# Mutations in a minibinder against an Eggerthella acyltransferase

The target is an acyltransferase from Eggerthella.

Target sequence: MYGRLSRYASEYGKHDEADVYRFIQDCFTAFMEASGIDFEVAGADNIPLKGGFVLYPNHQSFLDIPAVVLGCPRPIAAVMKKELASMPVVKQLAAATGSHCLDREDDKQAIKVIRDVSAEVKAGRGYLVFPEGTRSRTGELLNFKAGSFKCVTRAKRPIVPVAIEGTRDALSSSSSSPWCIRTHFLEPIAFEHYEPMSSREIAGEVKSRIAAQRSKASSCSRITEDALER

Starting binder sequence: MPYGLEQVGPNIYRKRFDHELISKDKRIFFRLRYRMITEGAPEPVNIFLRLNEDANSGKIDIAEALRIFLKAVKKWEEEKRKKEQ

The two are predicted to dock like this:
């Protein structure tokens, strides 16, 4: 697996994107199996069939990237932190997908990344962008950075909010018990809906939809547990 | 339709593994490896790769491999803590 990943990384643009993406999904699936981590995906049919789009999830773990990639039926690239993109395996993954690194201490670099991602999304590419800018250590939603939404607003393409659960603690457990992570691709927000909104308003809307979904899922789980309690 | 997932309801997909096929020690061993990757800990990751090879070849058992790996992780955590002081 690593040798093939390295080839895809060094030969970016020379392979069928779908084949590269499926190989990466196979690698992440093998990791989940070996770690005893099941996963559930809701709303995968909400991913647009054609054209560019941007996924905006909450962020609580490095596992959030596999959680999204394993559930998304179309190839996506990511915007990731510079520090993460320099690690060996992650470096190859980023190169193989044509992902961008972001230096949070270089505003000019960040603006260029946003511009380049926006152009790729307008051209029909799917992207994963974490609007919190950092992982939530507590699992609570952080404020969403309005600037990160320029990736999609400049492209005039659908916004797909993503609610991710269970990734924060999946790797810190020493238990042999199965662990489950859940990814929910929410209803897309079309350009026609967000066109009159500022980036700050869009950030608030996306955060609100993620929060509502995470609250609803807890209620459904609680109801199911109540029905099964003895 | 997501690649490799089973549809279990309207717009709901799942991948479940047979957890009886993977021992407790092996699960901990691999979860800890991935934690070290995300923490940027190259020394423990390199040690894991050797231990994984030795365990697969039968040179050591998985419980022994896990004990050795835990020592490497603890050592790395202590060194990280010292650097932050």

All structures and effects described here come from computational prediction, and none has been measured.

Design 1. The sequence containing L21->K is predicted to bind far more tightly than the starting binder. Neither side chain at this loop position keeps a steady target contact, so the effect appears indirect. Elsewhere, binder P42 and V45 gain packing against target P88, and binder L49 against target Y2, while binder I28 and R31 give up contacts. This design becomes the template, the best sequence so far and the basis for mutation and comparison.

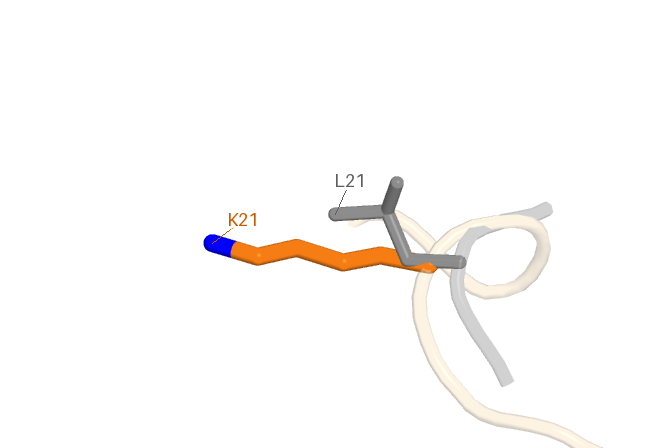
L21->K, with the old side chain gray and the new one orange; target residues, blue in close-ups, are too distant to appear here. Dashes in these pictures mark polar contacts in a single prediction; the text goes by what most predictions agree on, which may be fewer bonds.

Design 2. For R27->H, predicted affinity is down. Histidine in the first helix keeps arginine's packing on target S35 and G36 and adds a hydrogen bond to target S177. However, binder Y34 loses a hydrogen bond to the backbone of target F62, and binder P42 leaves target M87 and P88. These losses may outweigh the local gain, and R27 stays.

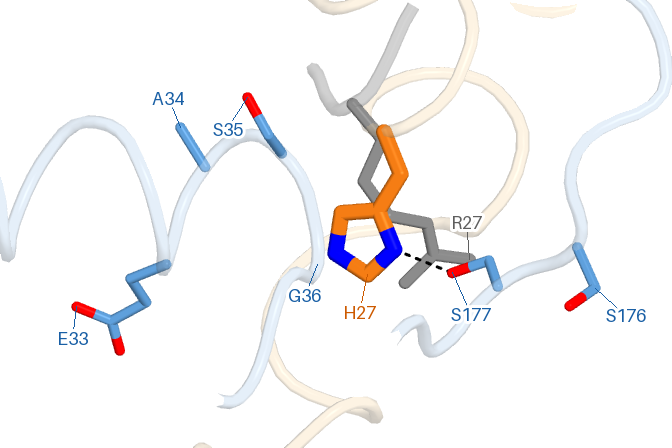
R27->H beside target S35, G36, S176 and S177.

Design 3. Where I22->V is made, modelled affinity is essentially preserved. Isoleucine in this loop touches target E33 and A34, whereas the shorter valine reaches only A34. The extra carbon seems to contribute little, and the template is unchanged.

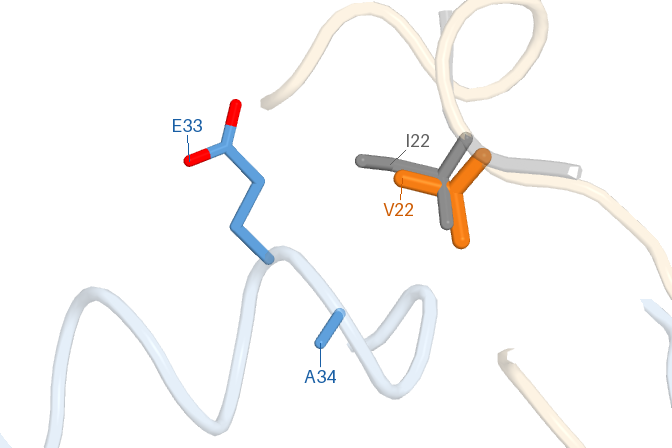
I22->V with target E33 and A34.

Design 4. For predicted binding, F17->N is very harmful. In the loop after the binder's second strand, phenylalanine lies against target T29, M32, E33, I37 and F39. Of this packing, asparagine keeps only E33, though it adds hydrogen bonds to target D38 and the backbone of I37. Polar bonds apparently cannot replace the ring's broad nonpolar contact.

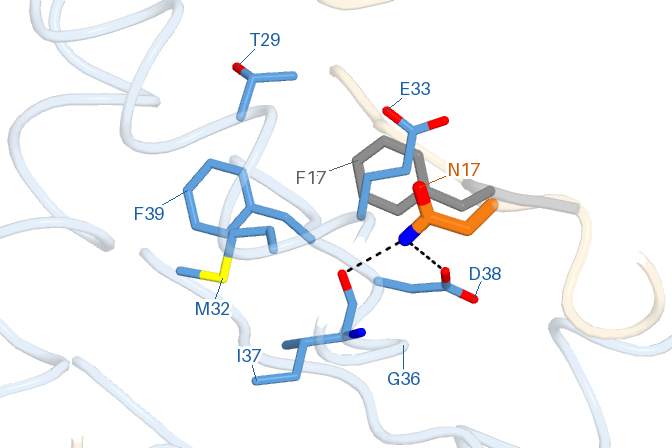
F17->N among target T29, M32, E33, I37, D38 and F39.

Design 5. The binder carrying R31->L is expected to hold the target more loosely. From the first helix, arginine touches target S35 and L171 and donates a hydrogen bond to the S35 backbone. Leucine, shorter and without a side-chain donor, retains only the S35 packing, which plausibly explains the decline.

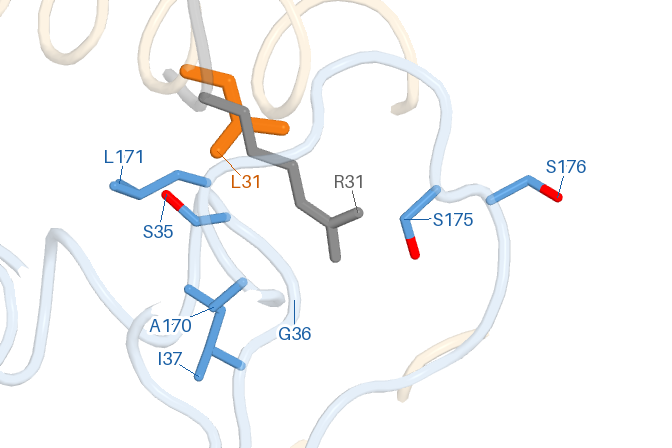
R31->L near target S35, G36 and L171.

Design 6. The affinity prediction for F17->L is sharply down. Leucine still meets target E33 and I37 but loses T29, M32 and F39, and the neighbouring binder residues K15 and R16 also lose packing. Hydrophobicity alone seems insufficient here, with the ring's size and flat shape likely mattering too.

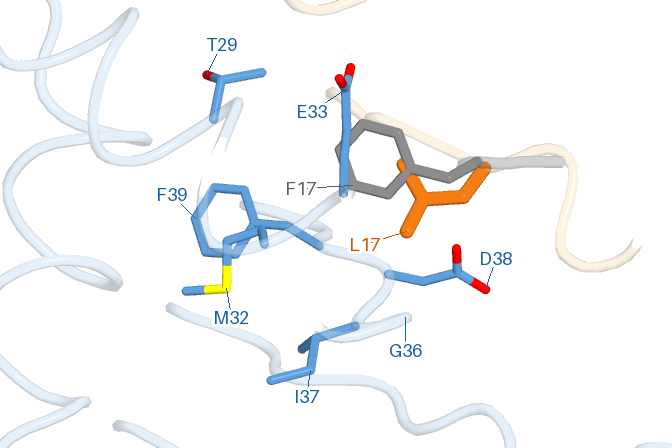
F17->L with target T29, M32, E33, I37 and F39.

Design 7. With F30->G, computed affinity falls steeply. Phenylalanine in the first helix rests on target A34, while glycine only grazes target F31 and S35. Binder P42 and V45 also lose their hold on target P88. Glycine removes packing surface and tends to destabilize helices, and either effect could contribute.

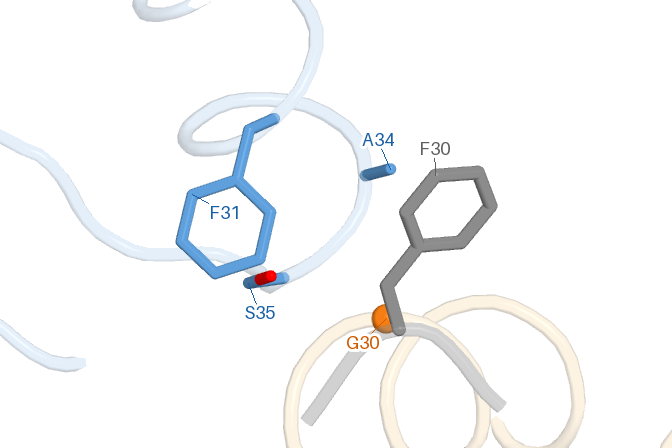
F30->G beside target F31, A34 and S35.

Design 8. In the prediction, R31->Q does great harm to binding. Glutamine keeps contact with target L171 but loses both the packing and the hydrogen bond at target S35. Leucine also lacks that bond, yet keeps the packing and suffers less, which suggests that both interactions with S35 matter. The template retains arginine.

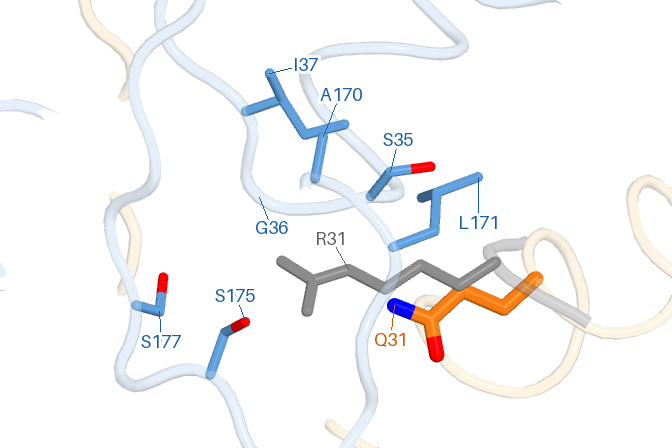
R31->Q near target S35, G36 and L171.

Design 9. The sequence with V45->W is predicted to bind far more loosely. Valine in the second helix sits against target P88, but tryptophan finds no lasting contact. Binder P42 also separates from target M87 and P88, and binder L49 from target Y2. The bulky ring probably prevents this helix from settling against the target.

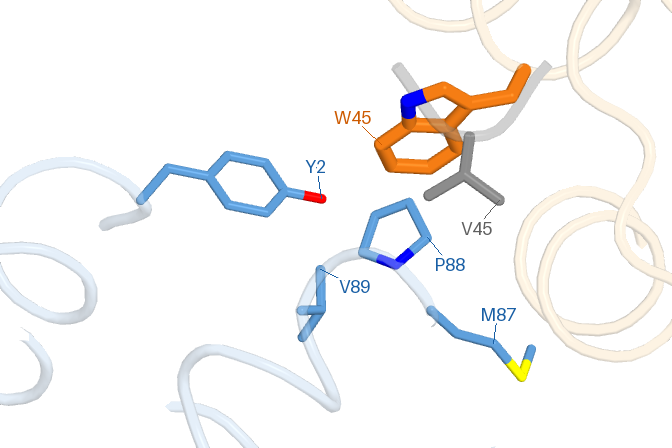
V45->W with target Y2, M87, P88 and V89.

Design 10. For Y3->N, predicted affinity is about level. Tyrosine, in the binder's N-terminal loop, lies along target R22, Q25 and D26 and hydrogen-bonds to D26. Asparagine holds none of these, and binder P2 shifts from target A44 and G71 to L70. The contacts do not explain why this costs so little. The template keeps Y3.

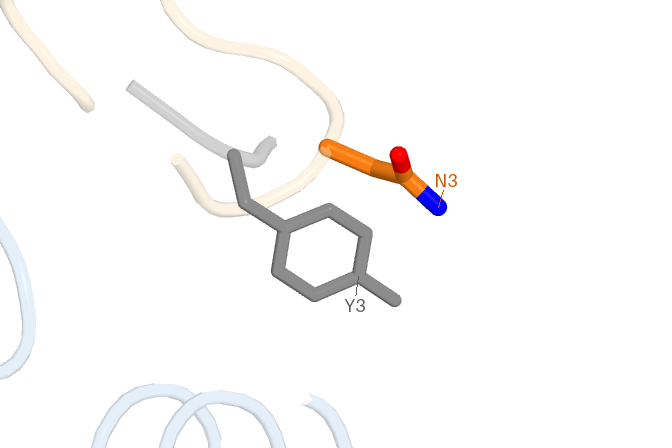
Y3->N, with the old binder laid onto the new pose and no target residue near enough to draw.

Design 11. Where F17->K is made, expected affinity drops a long way. The prediction cannot place this binder reliably, so no contacts can be assigned to lysine. A flexible, charged side chain is presumably a poor substitute for a ring against nonpolar target M32, I37 and F39.

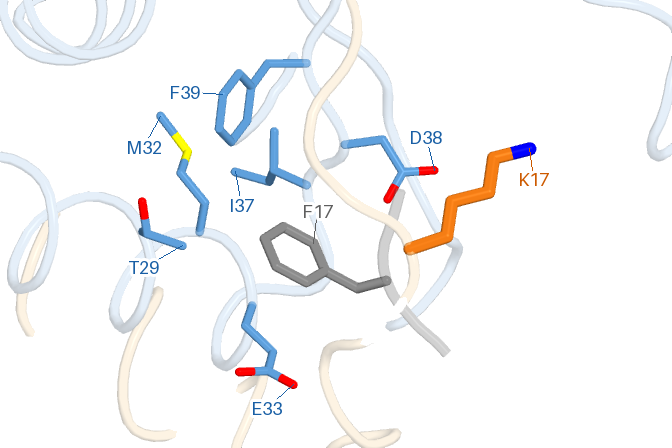
F17->K laid onto the template's pose, with target T29, M32, E33, I37, D38 and F39.

Design 12. For modelled binding, I47->T is beneficial. Neither residue at this second-helix position steadily touches the target. Elsewhere, binder I28 and F30 gain packing on target S176 and S35 respectively, binder R31 trades target L171 for a hydrogen bond to the target G36 backbone, and binder Y34 loses contacts. This mixed exchange offers no clear cause. T47 joins K21 in the template.

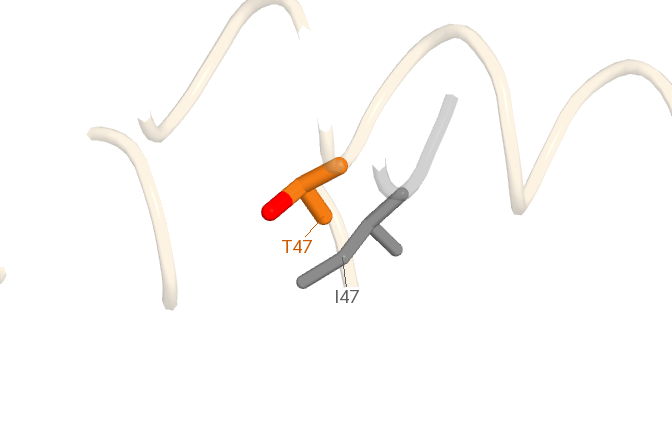
I47->T, with no target residue close enough to be shown.

Design 13. The binder containing I12->T is predicted to bind about as tightly as the template. Both side chains pack against target E40 from the second strand. Both are also beta-branched, a shape that suits strands and may explain the tolerance. The mutation is not carried forward.

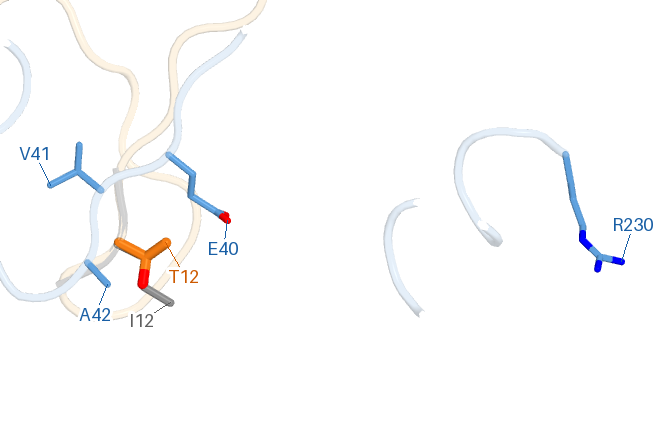
I12->T beside target E40, V41 and A42.

Design 14. For R33->F, computed affinity is up. Arginine in the first helix touches target F31, while phenylalanine touches both F31 and V89, a nonpolar patch that probably prefers an uncharged partner. Binder Y34 also gains packing on target F31 and a hydrogen bond to target S61, though binder K24 and R27 let go of target S176. F33 enters the template.

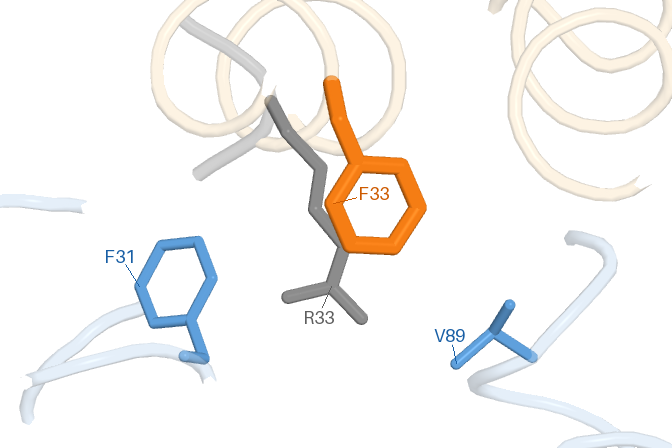
R33->F with target F31 and V89.

Design 15. With G40->L, predicted affinity holds roughly steady. Glycine in the loop between the helices only brushes target M87, whereas leucine packs against target E83, L84 and M87. The added contact brings no evident benefit, and the template keeps glycine.

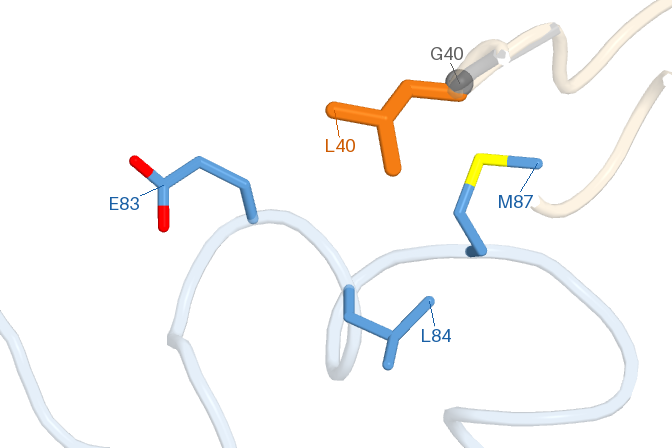
G40->L near target E83, L84 and M87.

Design 16. For expected binding, F30->Y is of little consequence. Either ring rests on target F31 and A34. Together with the glycine result, this suggests that side-chain bulk matters here and an added hydroxyl is tolerated. Binder F30 is retained.

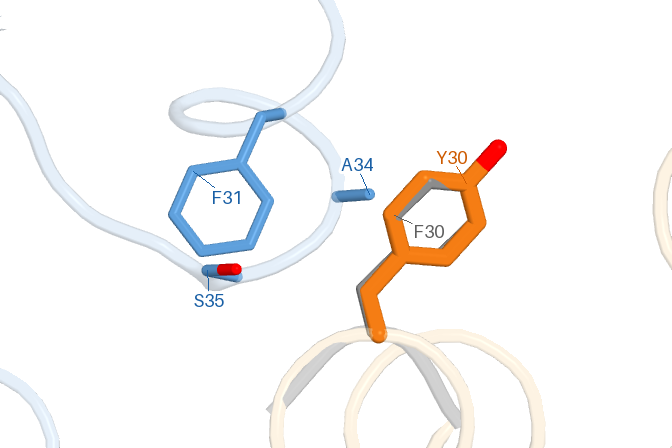
F30->Y beside target F31, A34 and S35.

Design 17. The sequence containing F17->N, now alongside T47 and F33, is predicted to bind more loosely than the template. Asparagine again hydrogen-bonds to target D38 and the I37 backbone while giving up packing on target T29, M32, I37 and F39. The gains elsewhere do not appear to make the ring dispensable.

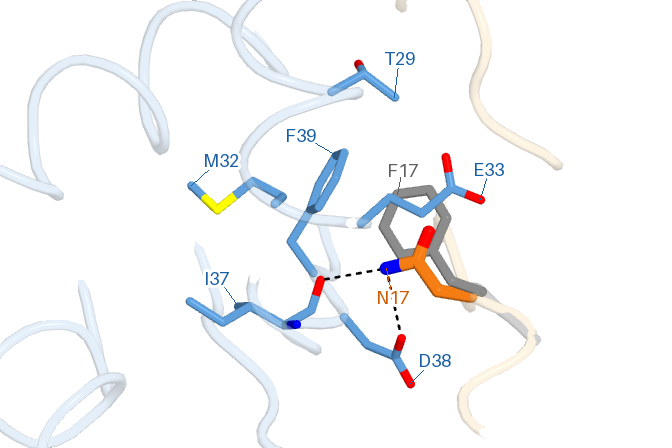
F17->N among target T29, M32, E33, I37, D38 and F39.

Design 18. The affinity prediction for F33->M is essentially flat. Methionine keeps the contact with target F31 but not V89. The advantage over arginine therefore probably owes more to having a nonpolar side chain here than to reaching V89. The template keeps F33.

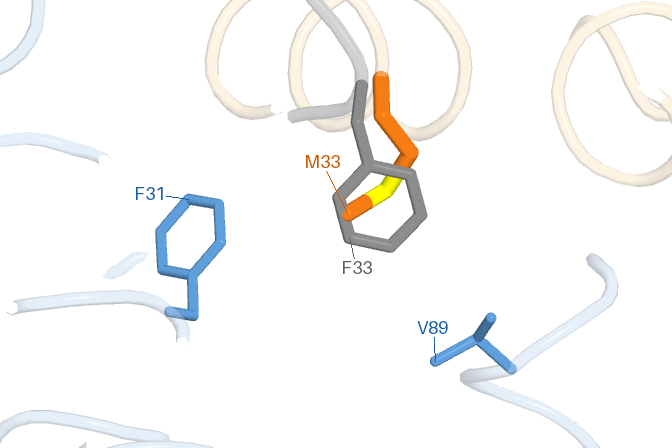
F33->M with target F31 and V89.

The best overall is design 14, which combines L21->K, I47->T and R33->F. Its interface is confidently modelled, and it is predicted to bind far more tightly than the starting binder.

Final binder sequence: MPYGLEQVGPNIYRKRFDHEKISKDKRIFFRLFYRMITEGAPEPVNTFLRLNEDANSGKIDIAEALRIFLKAVKKWEEEKRKKEQ

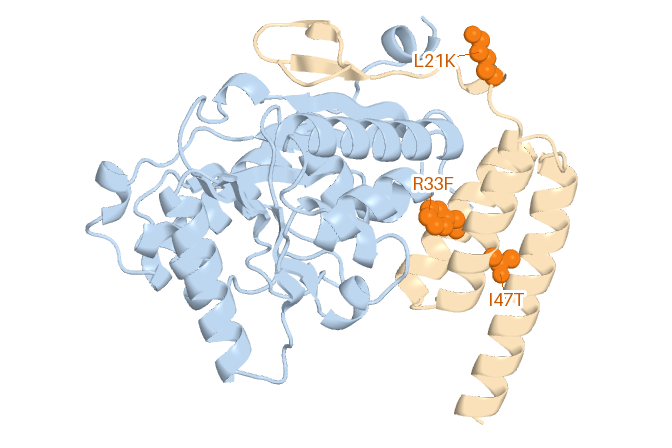
The whole final complex, with the target pale blue, the binder pale orange and the side chains that differ from the start as orange spheres.

The predictions favor a binder that pairs a strand with the target and surrounds it with closely fitted side chains. Binder N11, Y13 and K15 make backbone hydrogen bonds to target G43, V41 and F39, and binder R14 forms a salt bridge with target E40, although these positions are not varied. Just beyond the strand, binder position 17 calls for phenylalanine against target M32, I37 and F39.

In the binder's first helix, the favored residues are arginine at 27 and 31 near target S35, an aromatic ring at 30, and a nonpolar side chain such as phenylalanine or methionine at 33 against target F31. Binder Y34, also not varied, packs on target F31, F62, L63 and L171. In the second helix, a compact valine at 45 suits target M87 and P88. Binder K21 and T47 are favored without steady contacts of their own, while positions 3, 12, 22 and 40 tolerate the substitutions tried.

The predictions argue against replacing binder F17 with asparagine, leucine or lysine, shortening the side chains at 27 or 31, putting glycine at 30, or placing a bulky ring at 45.